# Designing a minibinder against a bacterial sugar N-acetyltransferase

The target is UDP-4-amino-4,6-dideoxy-N-acetyl-beta-L-altrosamine N-acetyltransferase from Pseudomonadaceae: MSAVPAPTFQLRPVTLDDAALLLRWRNAEPVRQCMYNTAEIALPEHQRWLQRELANPASRHLLLERDGAPVGYASLADISERHRRCTWGFNLGDASQPRGTGLRMLALLAEQVFEVLQLEKICSEVLDFNAASLRVHQRLGFVAEGRLRRHIHRPDGVFDVEVLALFAEDWRRLRGPLLAELFDE

The starting design is a 67-residue minibinder: MTKEEFLKLLEEFEENPPKDAEEIRKTLRENGIAVLPQGPGGNIIGVEDMTLEELKAALKRIYKILK

Backbone model:
């Protein structure tokens, strides 16, 4: 069989010790120039922000690890127990990764939302030109709920935002074959 | 990699268009570039998972932002 074992992926909570790593990913060019605030962020400022975010019950901050090494960042925001929903986001880190790493991260994040937090809906907003992200969302079973026209103004243009949602019932129907494909190989 | 070095790489793609997605991925890999940012909010998919058309569109947009 293979001489090299298949990599192990897991999500773990972010801690304050991750602040410098997350800042490196955020401040690297061209990532920094694609942020709303293009100013370089200093480490103490980022640490204070992270400390507040880790104390916020309406958010979760996770790192994707491959064989123990951090390779991506995932977040949940606007967690509402009353309305049984949250919004998600993610960024892969700066190290090259095998195909399917982003899809694996999002599948693990969906498991966190639906099986651990027991919410009913994940909300996502995707820039209309981001075909790769839209394709991944479609594969996870997201459906369209709307389009925010001329919603984002950037140096490279004015763009619409696709409004997407994934529902717990649909995820539970879909997840079996998908998780086997992504993690049993 | 500096902004100027990245811009030079993008200009070389413009002048000598890559034949397929793997050619783009190899060049990006060799320069330590695992992701092409799309914007705030973290919906960035790695270059190994992008189609040729997705890679070309992302590179064009980044060029406009950096220039």
């Amino acid at each position: 069989m293979s001489a090299v074992p298949a990599p192990t992926f897991q999500l773990r909570p972010v801690t304050l010790d991750d602040a410098a790593l997350l800042l490196r990913w955020r401040n690297a060019e061209p990532v920094r120039q694609c942020m709303y605030n293009t100013a370089e962020i200093a480490l103490p400022e980022h640490q204070r922000w992270l400390q507040r975010e880790l104390a916020n019950p309406a958010s979760r901050h996770l790192l994707l690890e491959r064989d123990g090494a951090p390779v991506g960042y995932a977040s949940l925001a606007d967690i509402s127990e009353r309305h049984r929903r949250c919004t998600w986001g993610f960024n892969l880190g700066d190290a090259s990764q095998p195909r399917g790493t982003g899809l694996r991260m999002l599948a693990l994040l969906a498991e966190q939302v639906f099986e651990v937090l027991q919410l009913e809906k994940i909300c996502s907003e995707v820039l209309d030109f981001n075909a790769a992200s839209l394709r991944v969302h479609q594969r996870l079973g997201f459906v369209a709920e709307g389009r925010l026209r001329r919603h984002i103004h950037r140096p490279d243009g004015v763009f619409d935002v696709e409004v997407l949602a994934l529902f717990a019932e649909d995820w539970r129907r879909l997840r079996g074959p998908l998780l086997a494909e992504l993690f049993d190989e | 990699m500096t902004k100027e070095e990245f811009l030079k790489l993008l200009e070389e793609f413009e002048e000598n268009p890559p034949k397929d997605a793997e050619e783009i991925r190899k060049t990006l890999r060799e320069n330590g570039i695992a992701v092409l940012p799309q914007g705030p909010g973290g919906n960035i998919i790695g270059v190994e998972d992008m189609t040729l058309e997705e890679l070309k569109a992302a590179l064009k947009r980044i060029y406009k932002i950096l220039k």

The site combines hydrophobic side chains, including target V31, L92, F129 and V136, with the charged residues R99, R135 and D156. The binder meets it mainly through a long loop and the helix that follows, helix 3.

Both the structures and the outcomes, whether binding rises, falls or holds, are computational predictions rather than measurements. Every mutant is compared with its parent, the best design up to that point.

## The long loop and helix 3

The first mutant, D49Q with E54W, ranks far lower than the starting design. In the parent, loop residue D49 lies against target R99 and hydrogen-bonds to the G100 backbone, while E54 in helix 3 forms a salt bridge with target R135. The mutant cannot be placed reliably on the target, but removing negative charge beside these arginines is a plausible cause.

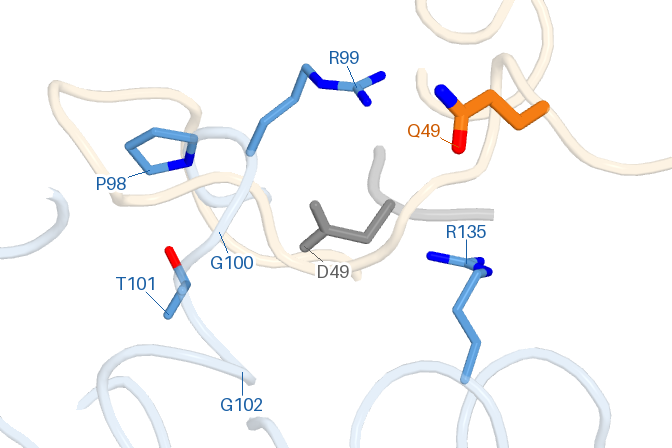
D49Q is overlaid on the parent's pose near target R99 and G100, with the old side chain gray, the new one orange and target residues blue. These views use one predicted model apiece and draw its polar contacts as dashes; the text counts only contacts that most of the models share.

Combining P37L with R61V greatly reduces predicted binding. The parent's loop residue P37 rests on target V31, and R61 in helix 3 lies against target F129 and F159. No dependable pose emerges for the mutant. Leucine may loosen a loop that proline restrains, and valine may be too short to reach the aromatic rings.

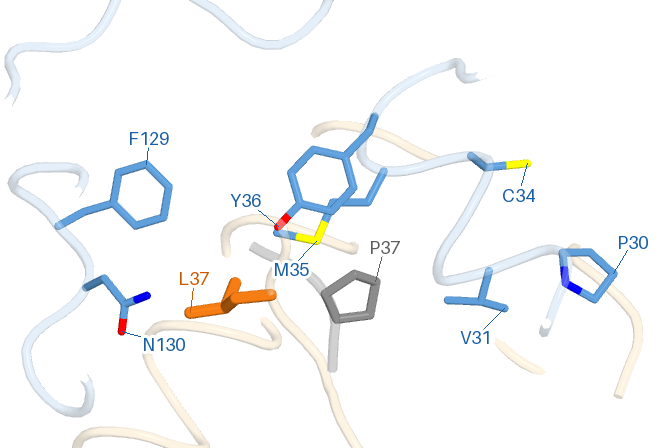
P37L is shown near target V31, M35 and Y36.

R25P with E54Q also ranks far lower. Replacing R25 removes a positive charge near target R99, but puts proline into helix 2, which it may distort. Glutamine at 54 lacks the charge needed for the salt bridge to target R135. With the mutant's placement uncertain, either could be responsible.

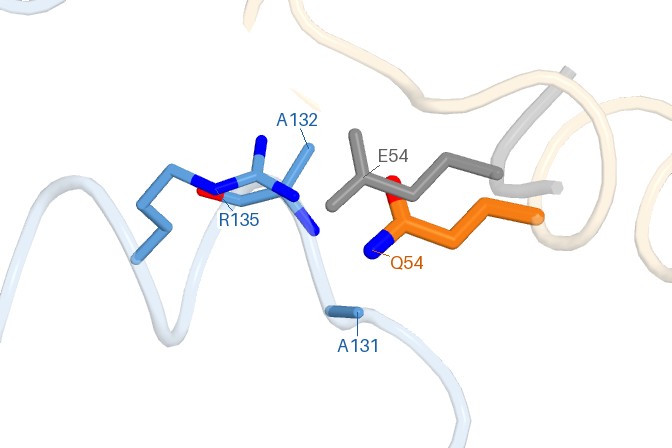
E54Q is shown beside target A131, A132 and R135.

The D49Q and R61M mutant is predicted to bind much more weakly, again without a trustworthy pose. Glutamine removes the acid beside target R99, and methionine offers target F129 and F159 a long chain without arginine's charged tip. Their separate costs are unknown.

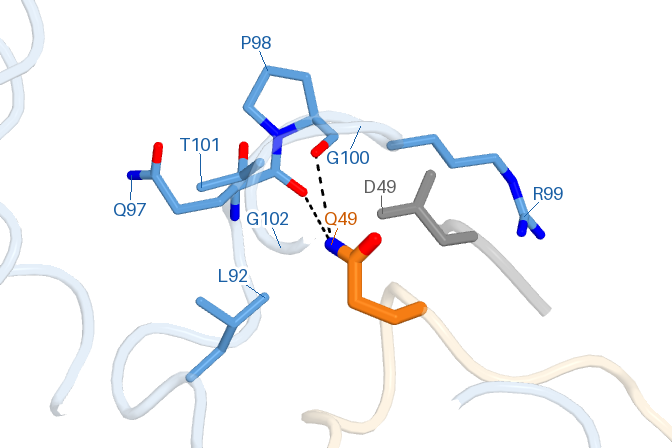
D49Q is shown with target R99, G100 and G102.

Pairing P37L with E54Q is predicted to weaken binding sharply. It removes both the proline against target V31 and the charge facing R135, and the new contacts cannot be established. The starting design remains the parent.

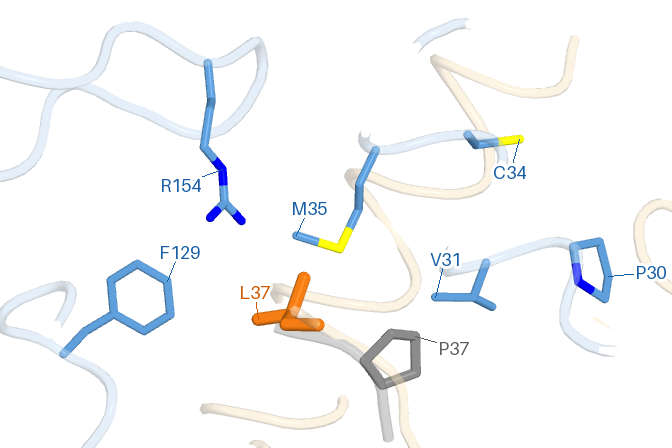
P37L is shown among target V31, M35 and F129.

## The surfaces around target L92 and M35

With V35N and I44S, both in the long loop, predicted binding is improved. Previously, V35 rested on target L92, and I44 only grazed F90 and L92. Now N35 hydrogen-bonds to the backbone of target L92 and G93, and S44 makes a backbone hydrogen bond with N91. Binder N43 also gains packing and a hydrogen bond with target F90, although the E48 bond to target R99 and the K64 contact with target D156 are lost.

This stretch of the target appears to favor partners for its backbone over loose hydrophobic contact. Neither substitution is tested alone, and both are carried forward.

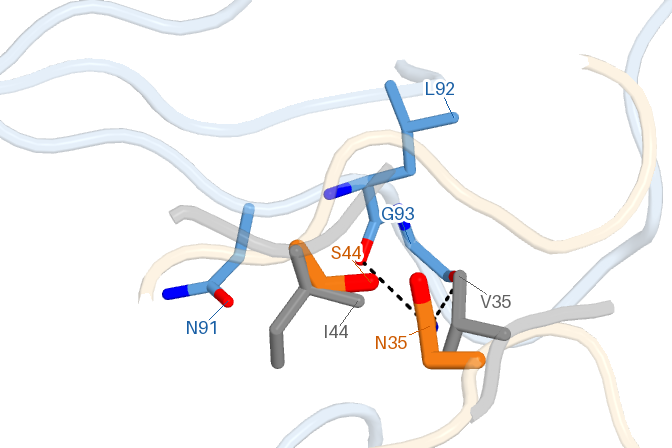
I44S and V35N are shown beside target N91, L92 and G93.

Adding G42S and I62M gives a mutant that ranks higher. Loop residue G42 had no persistent contact, and serine merely brushes target N91 and L127. In helix 3, I62 lay against target V31 and M35, whereas methionine has no stable partner in this model. The contacts do not explain the gain, but both substitutions enter the parent.

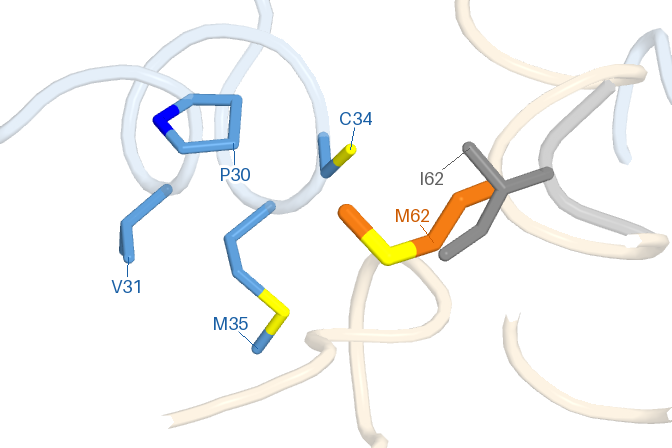
I62M is shown near target V31, C34 and M35.

## The patches at target F129 and V136

Q38D with I45F is predicted to weaken binding. In the loop, D38 keeps glutamine's contacts with target F129 and R154, and adds packing on L127 and a hydrogen bond to N130. F45 extends beyond isoleucine's partners, target F90, A132 and V136, to G102, L106 and S133.

However, binder N35 and S44 lose their hydrogen bonds to the target L92 backbone. The new contacts may come at the expense of the loop's alignment, and the parent is retained.

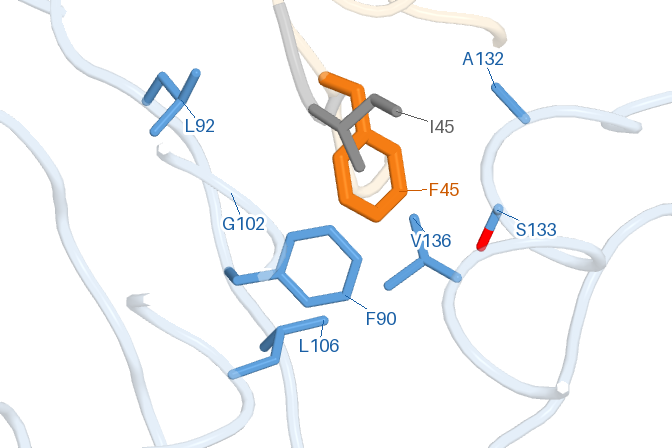
I45F is shown among target F90, L106, A132 and V136.

The E11K and Q38F mutant is predicted to bind more tightly. Position 11, in helix 1, makes no lasting target contact before or after. F38 preserves the contacts with target F129 and R154, adding packing against N130 and a backbone hydrogen bond with Y36. Binder R61 also gains packing against target D156.

An aromatic ring beside F129 is the likelier explanation, though an indirect effect of K11 is possible. This mutant becomes the parent.

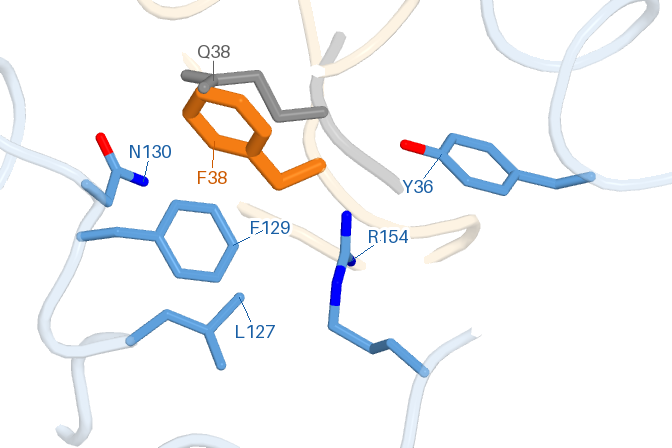
Q38F is shown with target Y36, F129, N130 and R154.

## Along the target's strand and adjoining loop

I33M with N43M ranks far lower than this parent. Loop residue 33 moves from target V31 to P30. M43 still lies against target G89 and F90, but its side chain cannot reproduce asparagine's hydrogen bond to the F90 backbone, and a backbone bond with N130 appears instead. The binder shifts, and its F6 leaves target V31, C34 and M35, so the cost probably extends beyond the substituted positions.

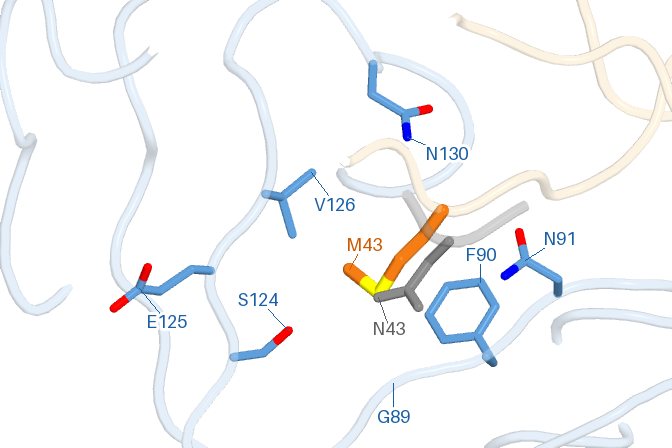
N43M is shown near target G89, F90 and N130.

For A34S with S42G, predicted binding is greatly reduced. Loop residue A34 sat against target D94 and A95, whereas serine hydrogen-bonds to the backbone of G93 and D94. Residue 42, which in the current parent makes a backbone hydrogen bond with target R32, switches to N91 as glycine. Binder P37 and F38 also lose contacts with target R32 and Y36, respectively. Glycine's flexibility may unsettle the loop, although its effect is not isolated.

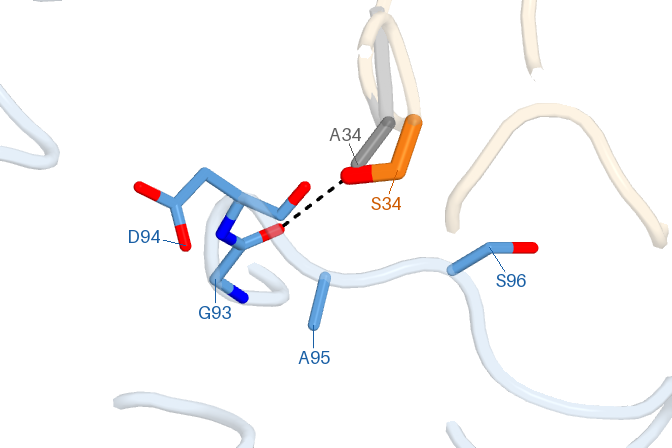
A34S is shown beside target G93, D94, A95 and S96.

A34Y and N35H together rank far lower. Tyrosine keeps alanine's partners and adds target S96, while histidine retains the bonds to the L92 and G93 backbone. The losses lie further along the loop, where binder P40 and S42 give up backbone hydrogen bonds with target R32. Accommodating the larger rings may pull that segment out of position. The parent is unchanged.

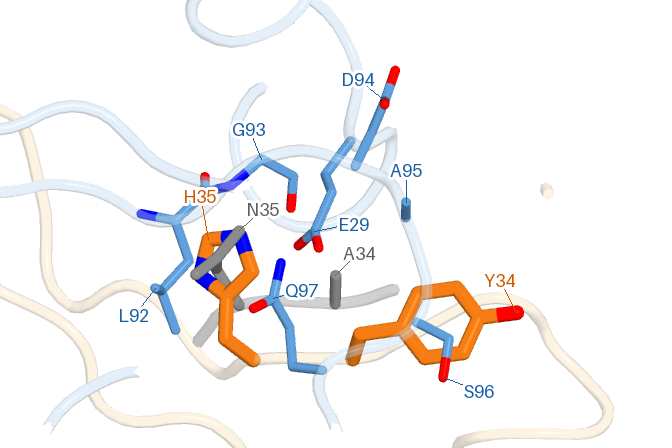
A34Y and N35H are shown along target residues L92 to Q97.

## The charged contacts and their neighbors

K3L with E54Q is predicted to bind far more weakly. In helix 1, position 3 exchanges a glancing contact with target C34 for packing against Q33. Q54 still rests on target A131 and A132 but loses the salt bridge to R135, and binder F6 and P37 lose contacts too. Every mutant that replaces E54 fares badly, suggesting that its charge matters, although each carries a second substitution.

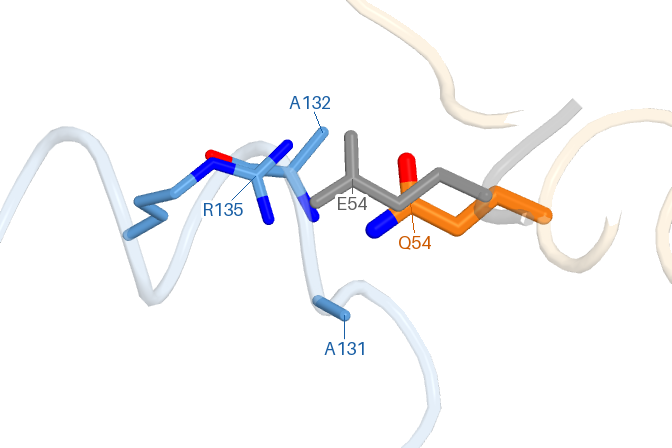
E54Q is shown with target A131, A132 and R135.

Introducing R25E and R61K strongly reduces predicted binding. E25 turns a like-charge encounter with target R99 into a salt bridge. K61 keeps arginine's contacts with target F129 and F159 and its salt bridge to D156, losing only the packing against D156. Arginine's broad, flat tip may fit better here, but these contacts hardly account for so large a drop.

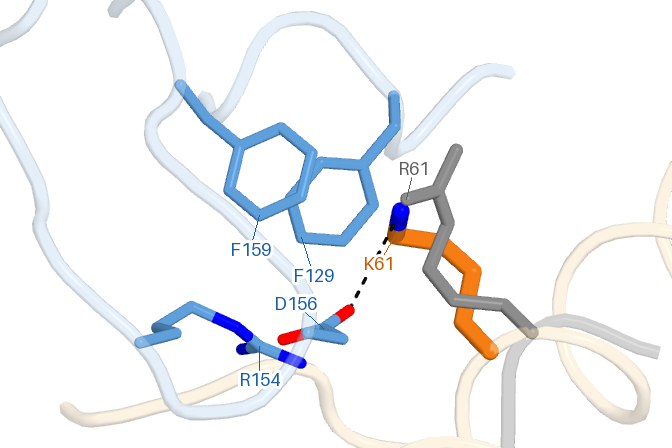
R61K is shown among target F129, R154, D156 and F159.

The R25E and N43Y mutant ranks far lower. E25 again pairs with target R99. Tyrosine reaches target W88 and V126 but forfeits asparagine's hydrogen bond to the F90 backbone, and binder F6 leaves target V31 and M35. The resemblance to the N43M mutant suggests that larger residues fit poorly at 43, although R25E may share the blame.

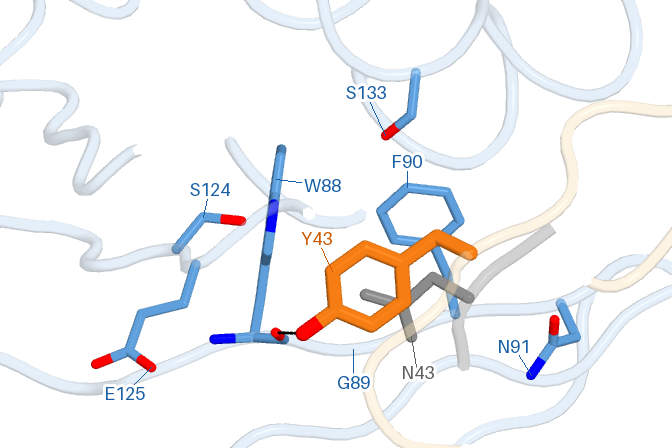
N43Y is shown beside target W88, G89, F90 and N91.

## The interface as a whole

The best design carries E11K, V35N, Q38F, G42S, I44S and I62M: MTKEEFLKLLKEFEENPPKDAEEIRKTLRENGIANLPFGPGSNSIGVEDMTLEELKAALKRMYKILK

It ranks far higher than the starting design, and its interface is predicted with confidence. In this model, binder M62 does lie against target V31 and M35.

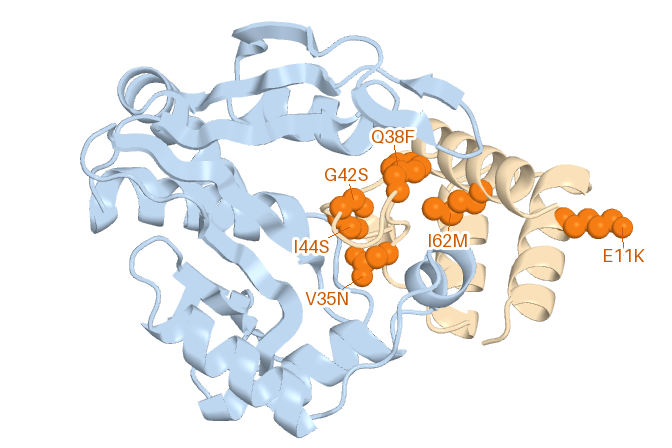
The final complex is shown with the target pale blue, the binder pale orange and side chains that differ from the start as orange spheres.

The predictions favor a binder loop that hydrogen-bonds along target F90 to G93 through compact polar residues: N35, N43 and S44. They also favor keeping A34 small, with P37 and S42 beside target R32, an aromatic F38 against target F129, and I45 against target F90 and V136. Hydrophobic F6 and M62 cover target V31 and M35. Acidic D49 and E54 face target R99 and R135, while R61 spans target F129, D156 and F159.

Because the substitutions come in pairs, advice about any one position is an inference. On that basis, the predictions argue against neutralizing the acids at 49 and 54, replacing P37 or R61, or adding bulk at 34, 35, 43 or 45. Even a new salt bridge from position 25 does not ensure a gain, so each added contact should be weighed against what the rest of the interface loses.